Scientist: This site on bacterial uroporphyrin-III C-methyltransferase mixes aromatic and aliphatic side chains with lysines, arginines and glutamates. How does a nanobody cover the greasy parts while accommodating the charges?

The target sequence is: MFITKRVYEEPDKKDGIRVLVDRLWPRGLKKEEAGIDYWMKEIAPGNDLRKWFAHREERWEGFKSRYYEELKEKEELLKQLMDLGKGKKVTLLYAAKDEQRNNAQALLKVLKTK

The starting nanobody is: QVQLQESGGGLVQPGGSLRLSCAASGFTGEIARDSWVRQAPGEGREWVSDINWEDGDTFYADSVKGRFTIARDNVKNTLYLLMDSLKSDDTAVYYCARLTISGGILSTVGMHWGQGTQVTVSS

Colleague: The structures and the shifts in binding all come from computation, not experiment. Numbering runs sequentially along each chain, without an antibody scheme. Every change is in the binder, and each design is made from, and compared with, the best design so far.

Scientist: What comes of isoleucine 101 to leucine with glycine 104 to lysine, in CDR3?

Colleague: Ile101 rests on the target's Trp39, while Gly104 has no lasting partner. The design ranks higher, and both changes stay. Leu101 keeps Trp39 and also reaches target Lys41; Lys104 makes no steady contact. The added packing may help, but the two effects cannot be separated.

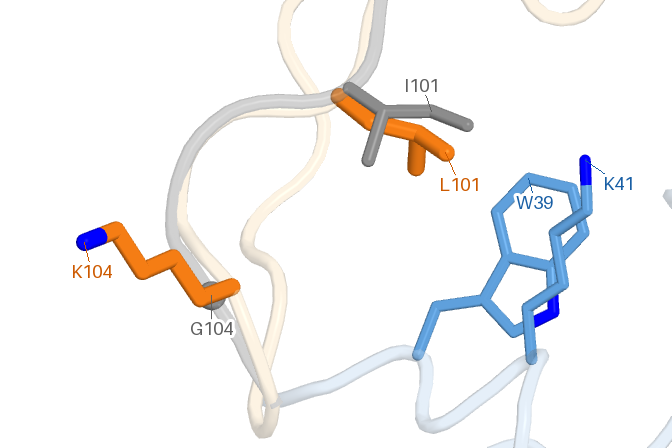
Isoleucine 101 to leucine and glycine 104 to lysine, with target Trp39 and Lys41; old side chains are gray, new ones orange and target residues blue. Dashes in these pictures mark polar contacts in a single prediction; the description keeps to bonds found in a majority of the models.

Scientist: And leucine 106 to isoleucine?

Colleague: Leu106, in CDR3, nestles against the target's Tyr38, Met40 and Leu84. This design ranks far lower and has no reliable pose. Both side chains are greasy, so shape probably matters: isoleucine branches closer to the backbone.

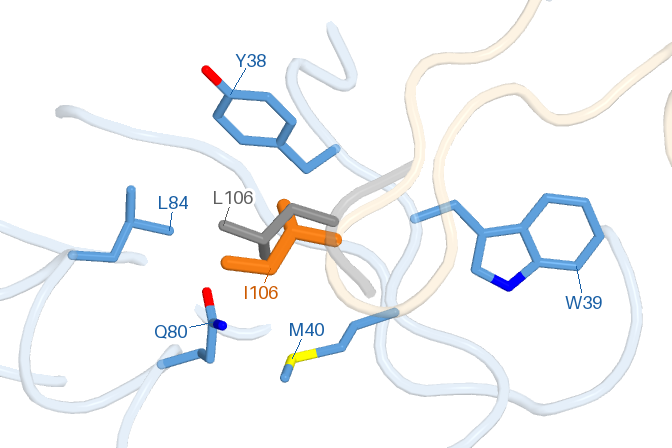
Leucine 106 to isoleucine, with target Tyr38, Met40 and Leu84.

Scientist: What about leucine 101 to aspartate?

Colleague: Leu101 touches target Trp39 and Lys41. The ranking hardly moves, so leucine stays. Asp101 still meets Trp39 and forms a salt bridge with Lys41, but the binder's Glu54 loses its own bridge to that lysine. One ion pair may simply replace another.

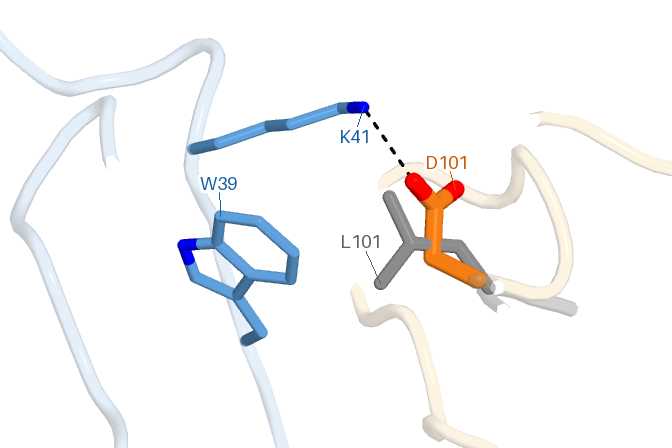
Leucine 101 to aspartate, with target Trp39 and Lys41.

Scientist: In CDR2, how does glutamate 54 to tyrosine fare with threonine 58 to aspartate?

Colleague: Glu54 lies against the target's Arg23 and Leu24, pairs with its Lys41 and hydrogen-bonds to its Asn47. Thr58 grazes target Arg27. The design is far inferior by the score, with no dependable pose. Trading an ion pair for a bulky ring could be costly, though Asp58 may also contribute.

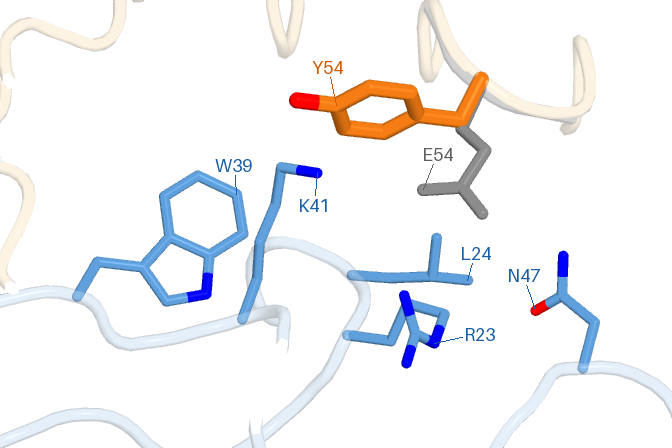
Glutamate 54 to tyrosine, with target Arg23, Leu24, Lys41 and Asn47.

Scientist: What does arginine 33 to methionine do?

Colleague: Arg33, in CDR1, leans on target Trp25. The design ranks higher, and methionine is carried forward. Met33 touches the same ring, so the likely benefit is covering it without bringing a positive charge near target Arg27.

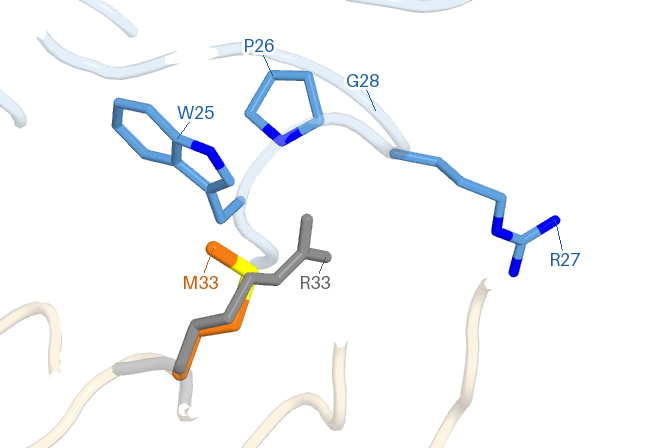
Arginine 33 to methionine, with target Trp25 and Arg27.

Scientist: And aspartate 55 to tyrosine with leucine 106 to asparagine?

Colleague: Asp55, in CDR2, forms a salt bridge with target Arg50, and Leu106 covers the target's Tyr38, Met40 and Leu84. The pair ranks far lower and cannot be placed with confidence. A short polar amide seems ill suited to that greasy patch, but the tyrosine's share is unknown.

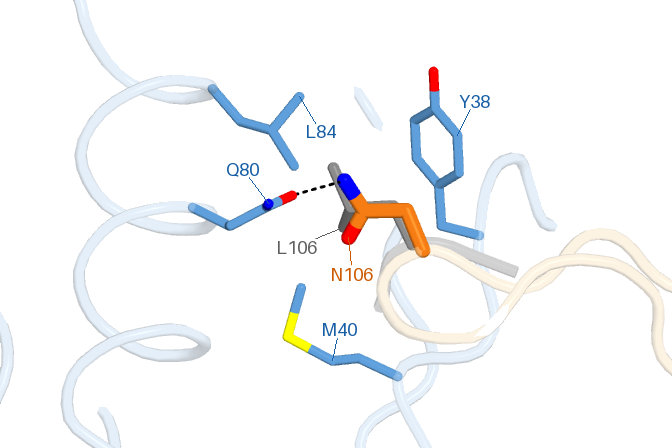
Leucine 106 to asparagine, with target Tyr38, Met40 and Leu84.

Scientist: How about leucine 99 to methionine with glycine 110 to glutamate, both in CDR3?

Colleague: Leu99 contacts target Trp25 and Lys31, and Gly110 has no stable contact. This design is superior by the score, so both changes are kept. Met99 stays on Trp25 and leaves Lys31, while Glu110 finds no regular partner. Flexible methionine may fit the ring better, although this pair cannot establish that.

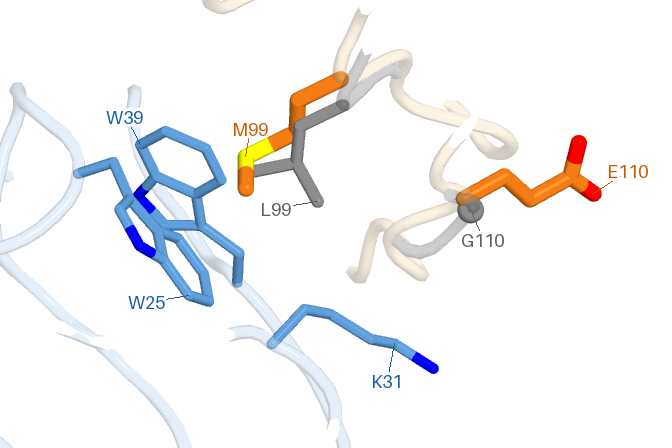
Leucine 99 to methionine and glycine 110 to glutamate, with target Trp25, Lys31 and Trp39.

Scientist: What follows from isoleucine 105 to leucine with leucine 106 to glutamate?

Colleague: Ile105, in CDR3, lies along a target helix at Glu76, Leu77 and Gln80, next to Leu106 on target Tyr38, Met40 and Leu84. The design ranks far lower, and its pose is uncertain. Burying a carboxylate is a plausible penalty, with the change at 105 possibly adding to it.

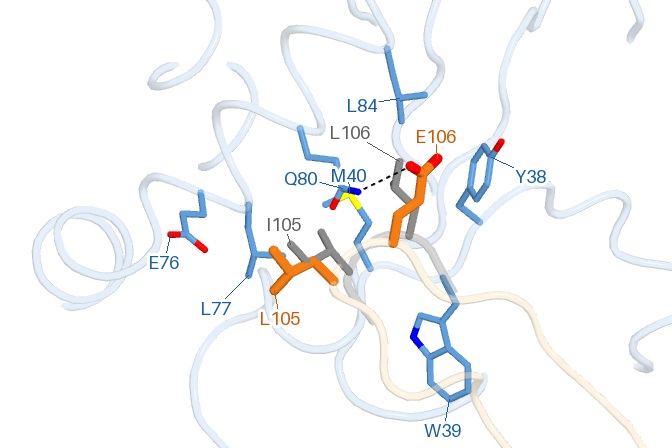
Isoleucine 105 to leucine and leucine 106 to glutamate, with target Tyr38, Met40, Leu77 and Leu84.

Scientist: And methionine 33 to leucine with leucine 106 to glutamine?

Colleague: Met33 sits on target Trp25, and Leu106 on target Tyr38, Met40 and Leu84. The result is about level with the best design so far, and neither change is kept. Both new residues preserve those contacts, and Gln106 adds a hydrogen bond to the backbone of target Gln80. The binder's Asn52 also gains one to the Trp25 backbone. Glutamine may be tolerated because it is neutral and long enough to pack while satisfying its amide.

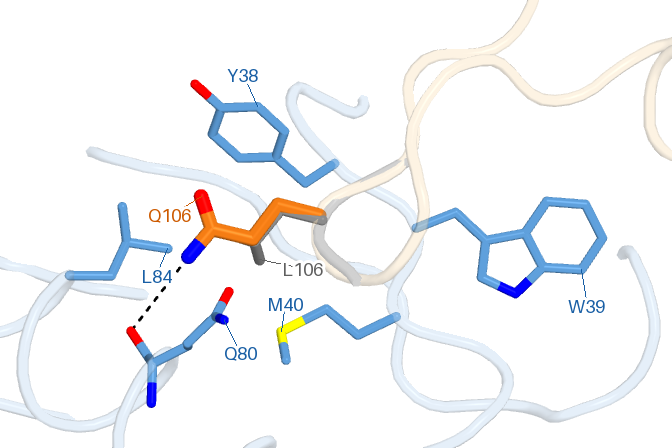
Leucine 106 to glutamine, with target Tyr38, Met40, Gln80 and Leu84.

Scientist: What happens with methionine 111 to glutamate?

Colleague: Met111, in CDR3, rests against target Lys31. The rank is essentially unchanged, and methionine remains. Glu111 touches Lys31 without forming a salt bridge and sits near target Glu32, so repulsion may offset any attraction.

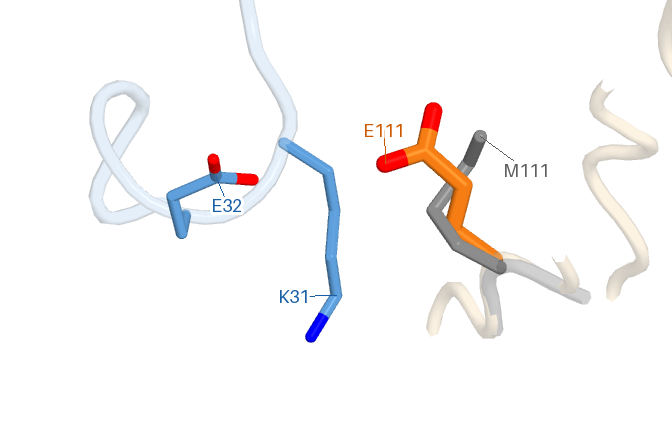
Methionine 111 to glutamate, with target Lys31 and Glu32.

Scientist: And aspartate 55 to threonine?

Colleague: Asp55 now forms salt bridges with target Arg50 and Lys51. The threonine version ranks higher and becomes the best design so far. Thr55 only brushes target Leu24 and Asn47, and the binder's Glu54 loses its hydrogen bond to Asn47. The contacts do not explain the gain.

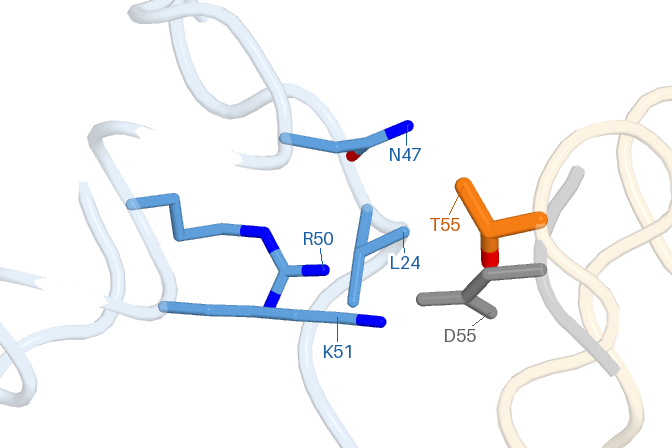
Aspartate 55 to threonine, with target Leu24, Asn47, Arg50 and Lys51.

Scientist: How does isoleucine 105 to asparagine do alongside threonine 108 to leucine?

Colleague: Here Ile105 meets target Met40, Leu77 and Gln80, while Thr108, also in CDR3, lies on target Tyr38. By the score the design is far inferior, and no trustworthy pose emerges. Losing hydrophobic cover at 105 or crowding the ring from 108 could each be responsible.

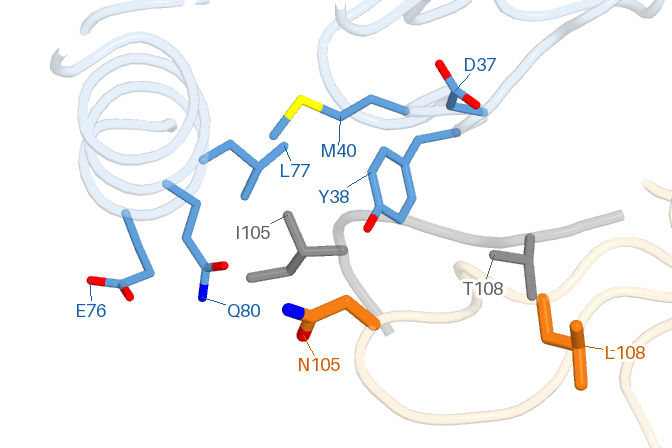
Isoleucine 105 to asparagine and threonine 108 to leucine, laid onto the earlier design's pose, with target Tyr38, Met40, Leu77 and Gln80.

Scientist: What about glutamate 30 to aspartate with glutamate 54 to aspartate?

Colleague: Glu30 in CDR1 and Glu54 in CDR2 both pair with target Lys41. The design ranks about the same, so the glutamates stay. Asp54 keeps its bridge and remains near target Glu42, whereas Asp30 loses steady contact and binder Leu101 slips off Lys41. The bridge from position 30 therefore looks dispensable here.

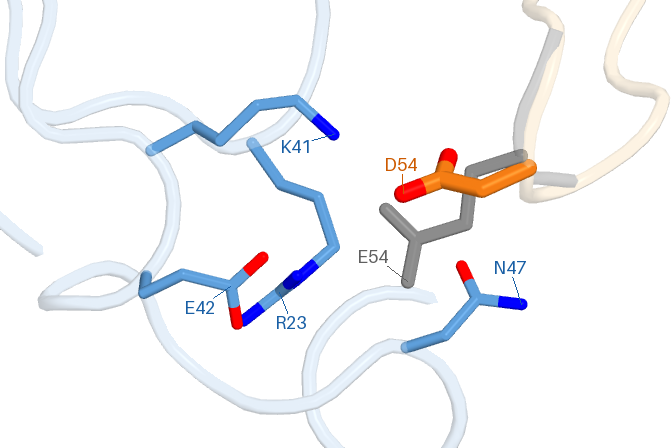
Glutamate 54 to aspartate, with target Lys41 and Glu42.

Scientist: And asparagine 52 to isoleucine with leucine 106 to asparagine?

Colleague: Asn52, in CDR2, touches target Leu24, and Leu106 spans target Tyr38, Met40 and Leu84. This one ranks far lower. Asn106 retains only Tyr38, Ile52 merely skims target Leu24 and Arg27, and binder Asp57 loses its bridge to target Arg50. Asparagine again seems a poor cover for the patch, but CDR2 is disturbed too.

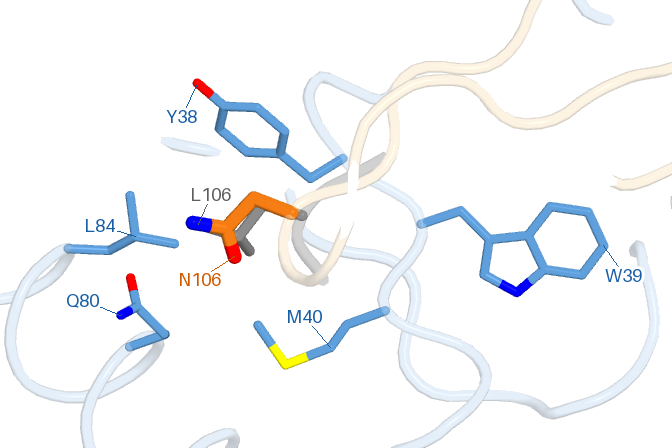
Leucine 106 to asparagine, with target Tyr38, Met40 and Leu84.

Scientist: What comes of isoleucine 105 to leucine with valine 109 to threonine?

Colleague: Ile105 contacts target Met40, Leu77 and Gln80, and Val109, in CDR3, contacts target Lys31 and Trp39. The design is inferior by the score. Leu105 trades Met40 for target Glu76, while Thr109 hydrogen-bonds to Lys31 but leaves Trp39. Lost nonpolar packing at either position may outweigh the new bond.

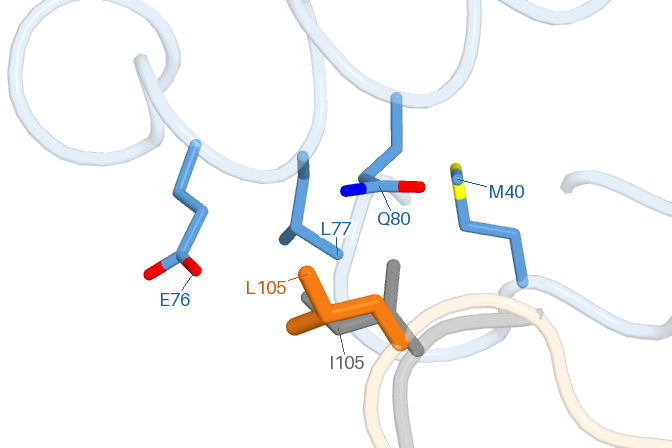
Isoleucine 105 to leucine, with target Met40, Glu76, Leu77 and Gln80.

Scientist: What about methionine 99 to leucine, restoring the starting residue?

Colleague: Met99 now touches both Trp25 and Trp39 of the target. The reversal ranks lower. Leu99 meets Trp25 and target Lys31 but misses Trp39. This isolates a benefit of methionine, probably its ability to reach both rings.

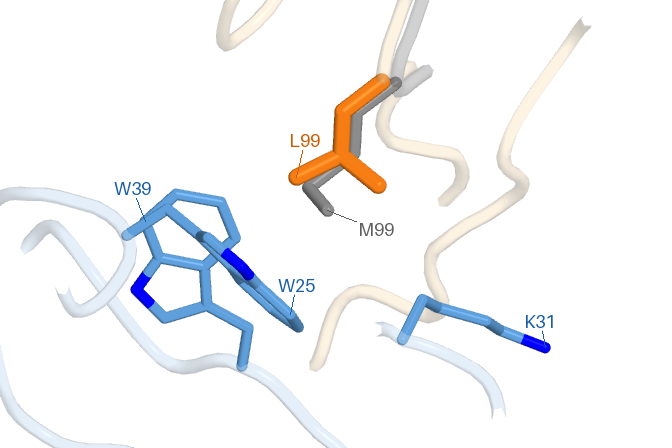
Methionine 99 to leucine, with target Trp25, Lys31 and Trp39.

Scientist: And methionine 33 to arginine?

Colleague: Met33 covers target Trp25, and replacing it gives a design inferior by the score. Arg33 still touches the ring but sits close to target Arg27, suggesting charge repulsion. The binder's framework residues Arg45 and Trp47 also lose their contacts with target Lys30 and Gly28, and its Met99 leaves target Trp39.

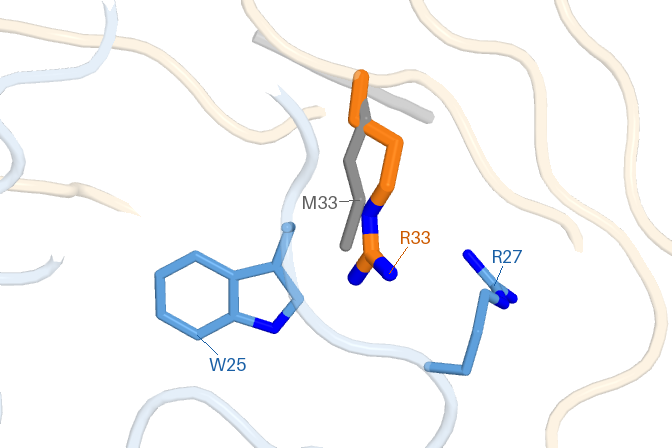
Methionine 33 to arginine, with target Trp25 and Arg27.

Scientist: How does glutamate 30 to glutamine fare with leucine 106 to isoleucine?

Colleague: Glu30 bridges to target Lys41, and Leu106 lies on target Tyr38, Met40 and Leu84. The design ranks far lower. Gln30 only grazes target Lys41 and Glu42, while Ile106 keeps Tyr38 and Met40 but meets target Gln80 instead of Leu84. Isoleucine is the likelier cause, since it brings a large drop on its own.

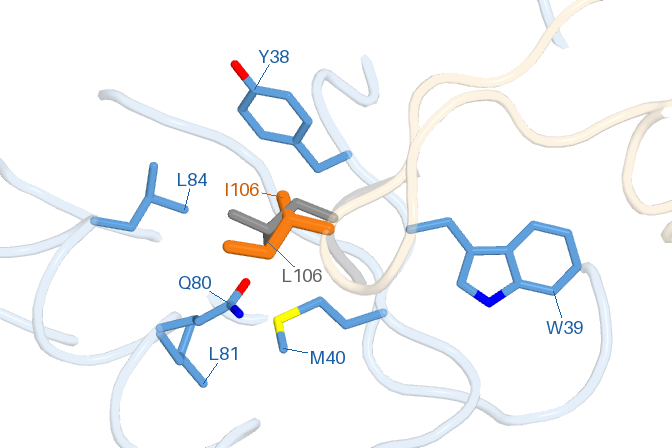
Leucine 106 to isoleucine, with target Tyr38, Met40, Gln80 and Leu84.

Scientist: Which design is best overall?

Colleague: The one combining arginine 33 to methionine, aspartate 55 to threonine, leucine 99 to methionine, isoleucine 101 to leucine, glycine 104 to lysine and glycine 110 to glutamate. It ranks far higher than the start, and its interface is predicted with confidence.

Its sequence is: QVQLQESGGGLVQPGGSLRLSCAASGFTGEIAMDSWVRQAPGEGREWVSDINWETGDTFYADSVKGRFTIARDNVKNTLYLLMDSLKSDDTAVYYCARMTLSGKILSTVEMHWGQGTQVTVSS

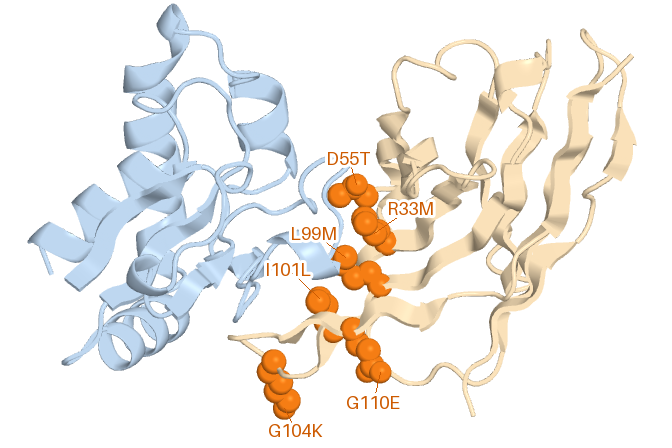
The final complex, with the target pale blue, the binder pale orange and side chains that differ from the start as orange spheres.

Scientist: So what does this target want from a binder?

Colleague: The predictions favor closely fitted, uncharged side chains over its nonpolar surfaces. CDR3 carries much of the interface, with Ser107 hydrogen-bonded backbone to backbone with target Trp39. Leu106 suits the target's Tyr38, Met40 and Leu84, and glutamine appears tolerable there. Ile105, Thr108 and Val109 seem worth keeping, though that evidence comes from paired changes. Methionines at 33 and 99 are favored against target Trp25, with Met99 and Leu101 also covering Trp39.

Around that core, an acid at 54 pairs with target Lys41, and Asp57 with target Arg50 and Lys51. Yet a salt bridge does not guarantee better predicted binding, and threonine outranks aspartate at 55. The predictions favor avoiding arginine at 33 and isoleucine at 106 and, less certainly, asparagine or glutamate at 106, asparagine at 105 and tyrosine at 54.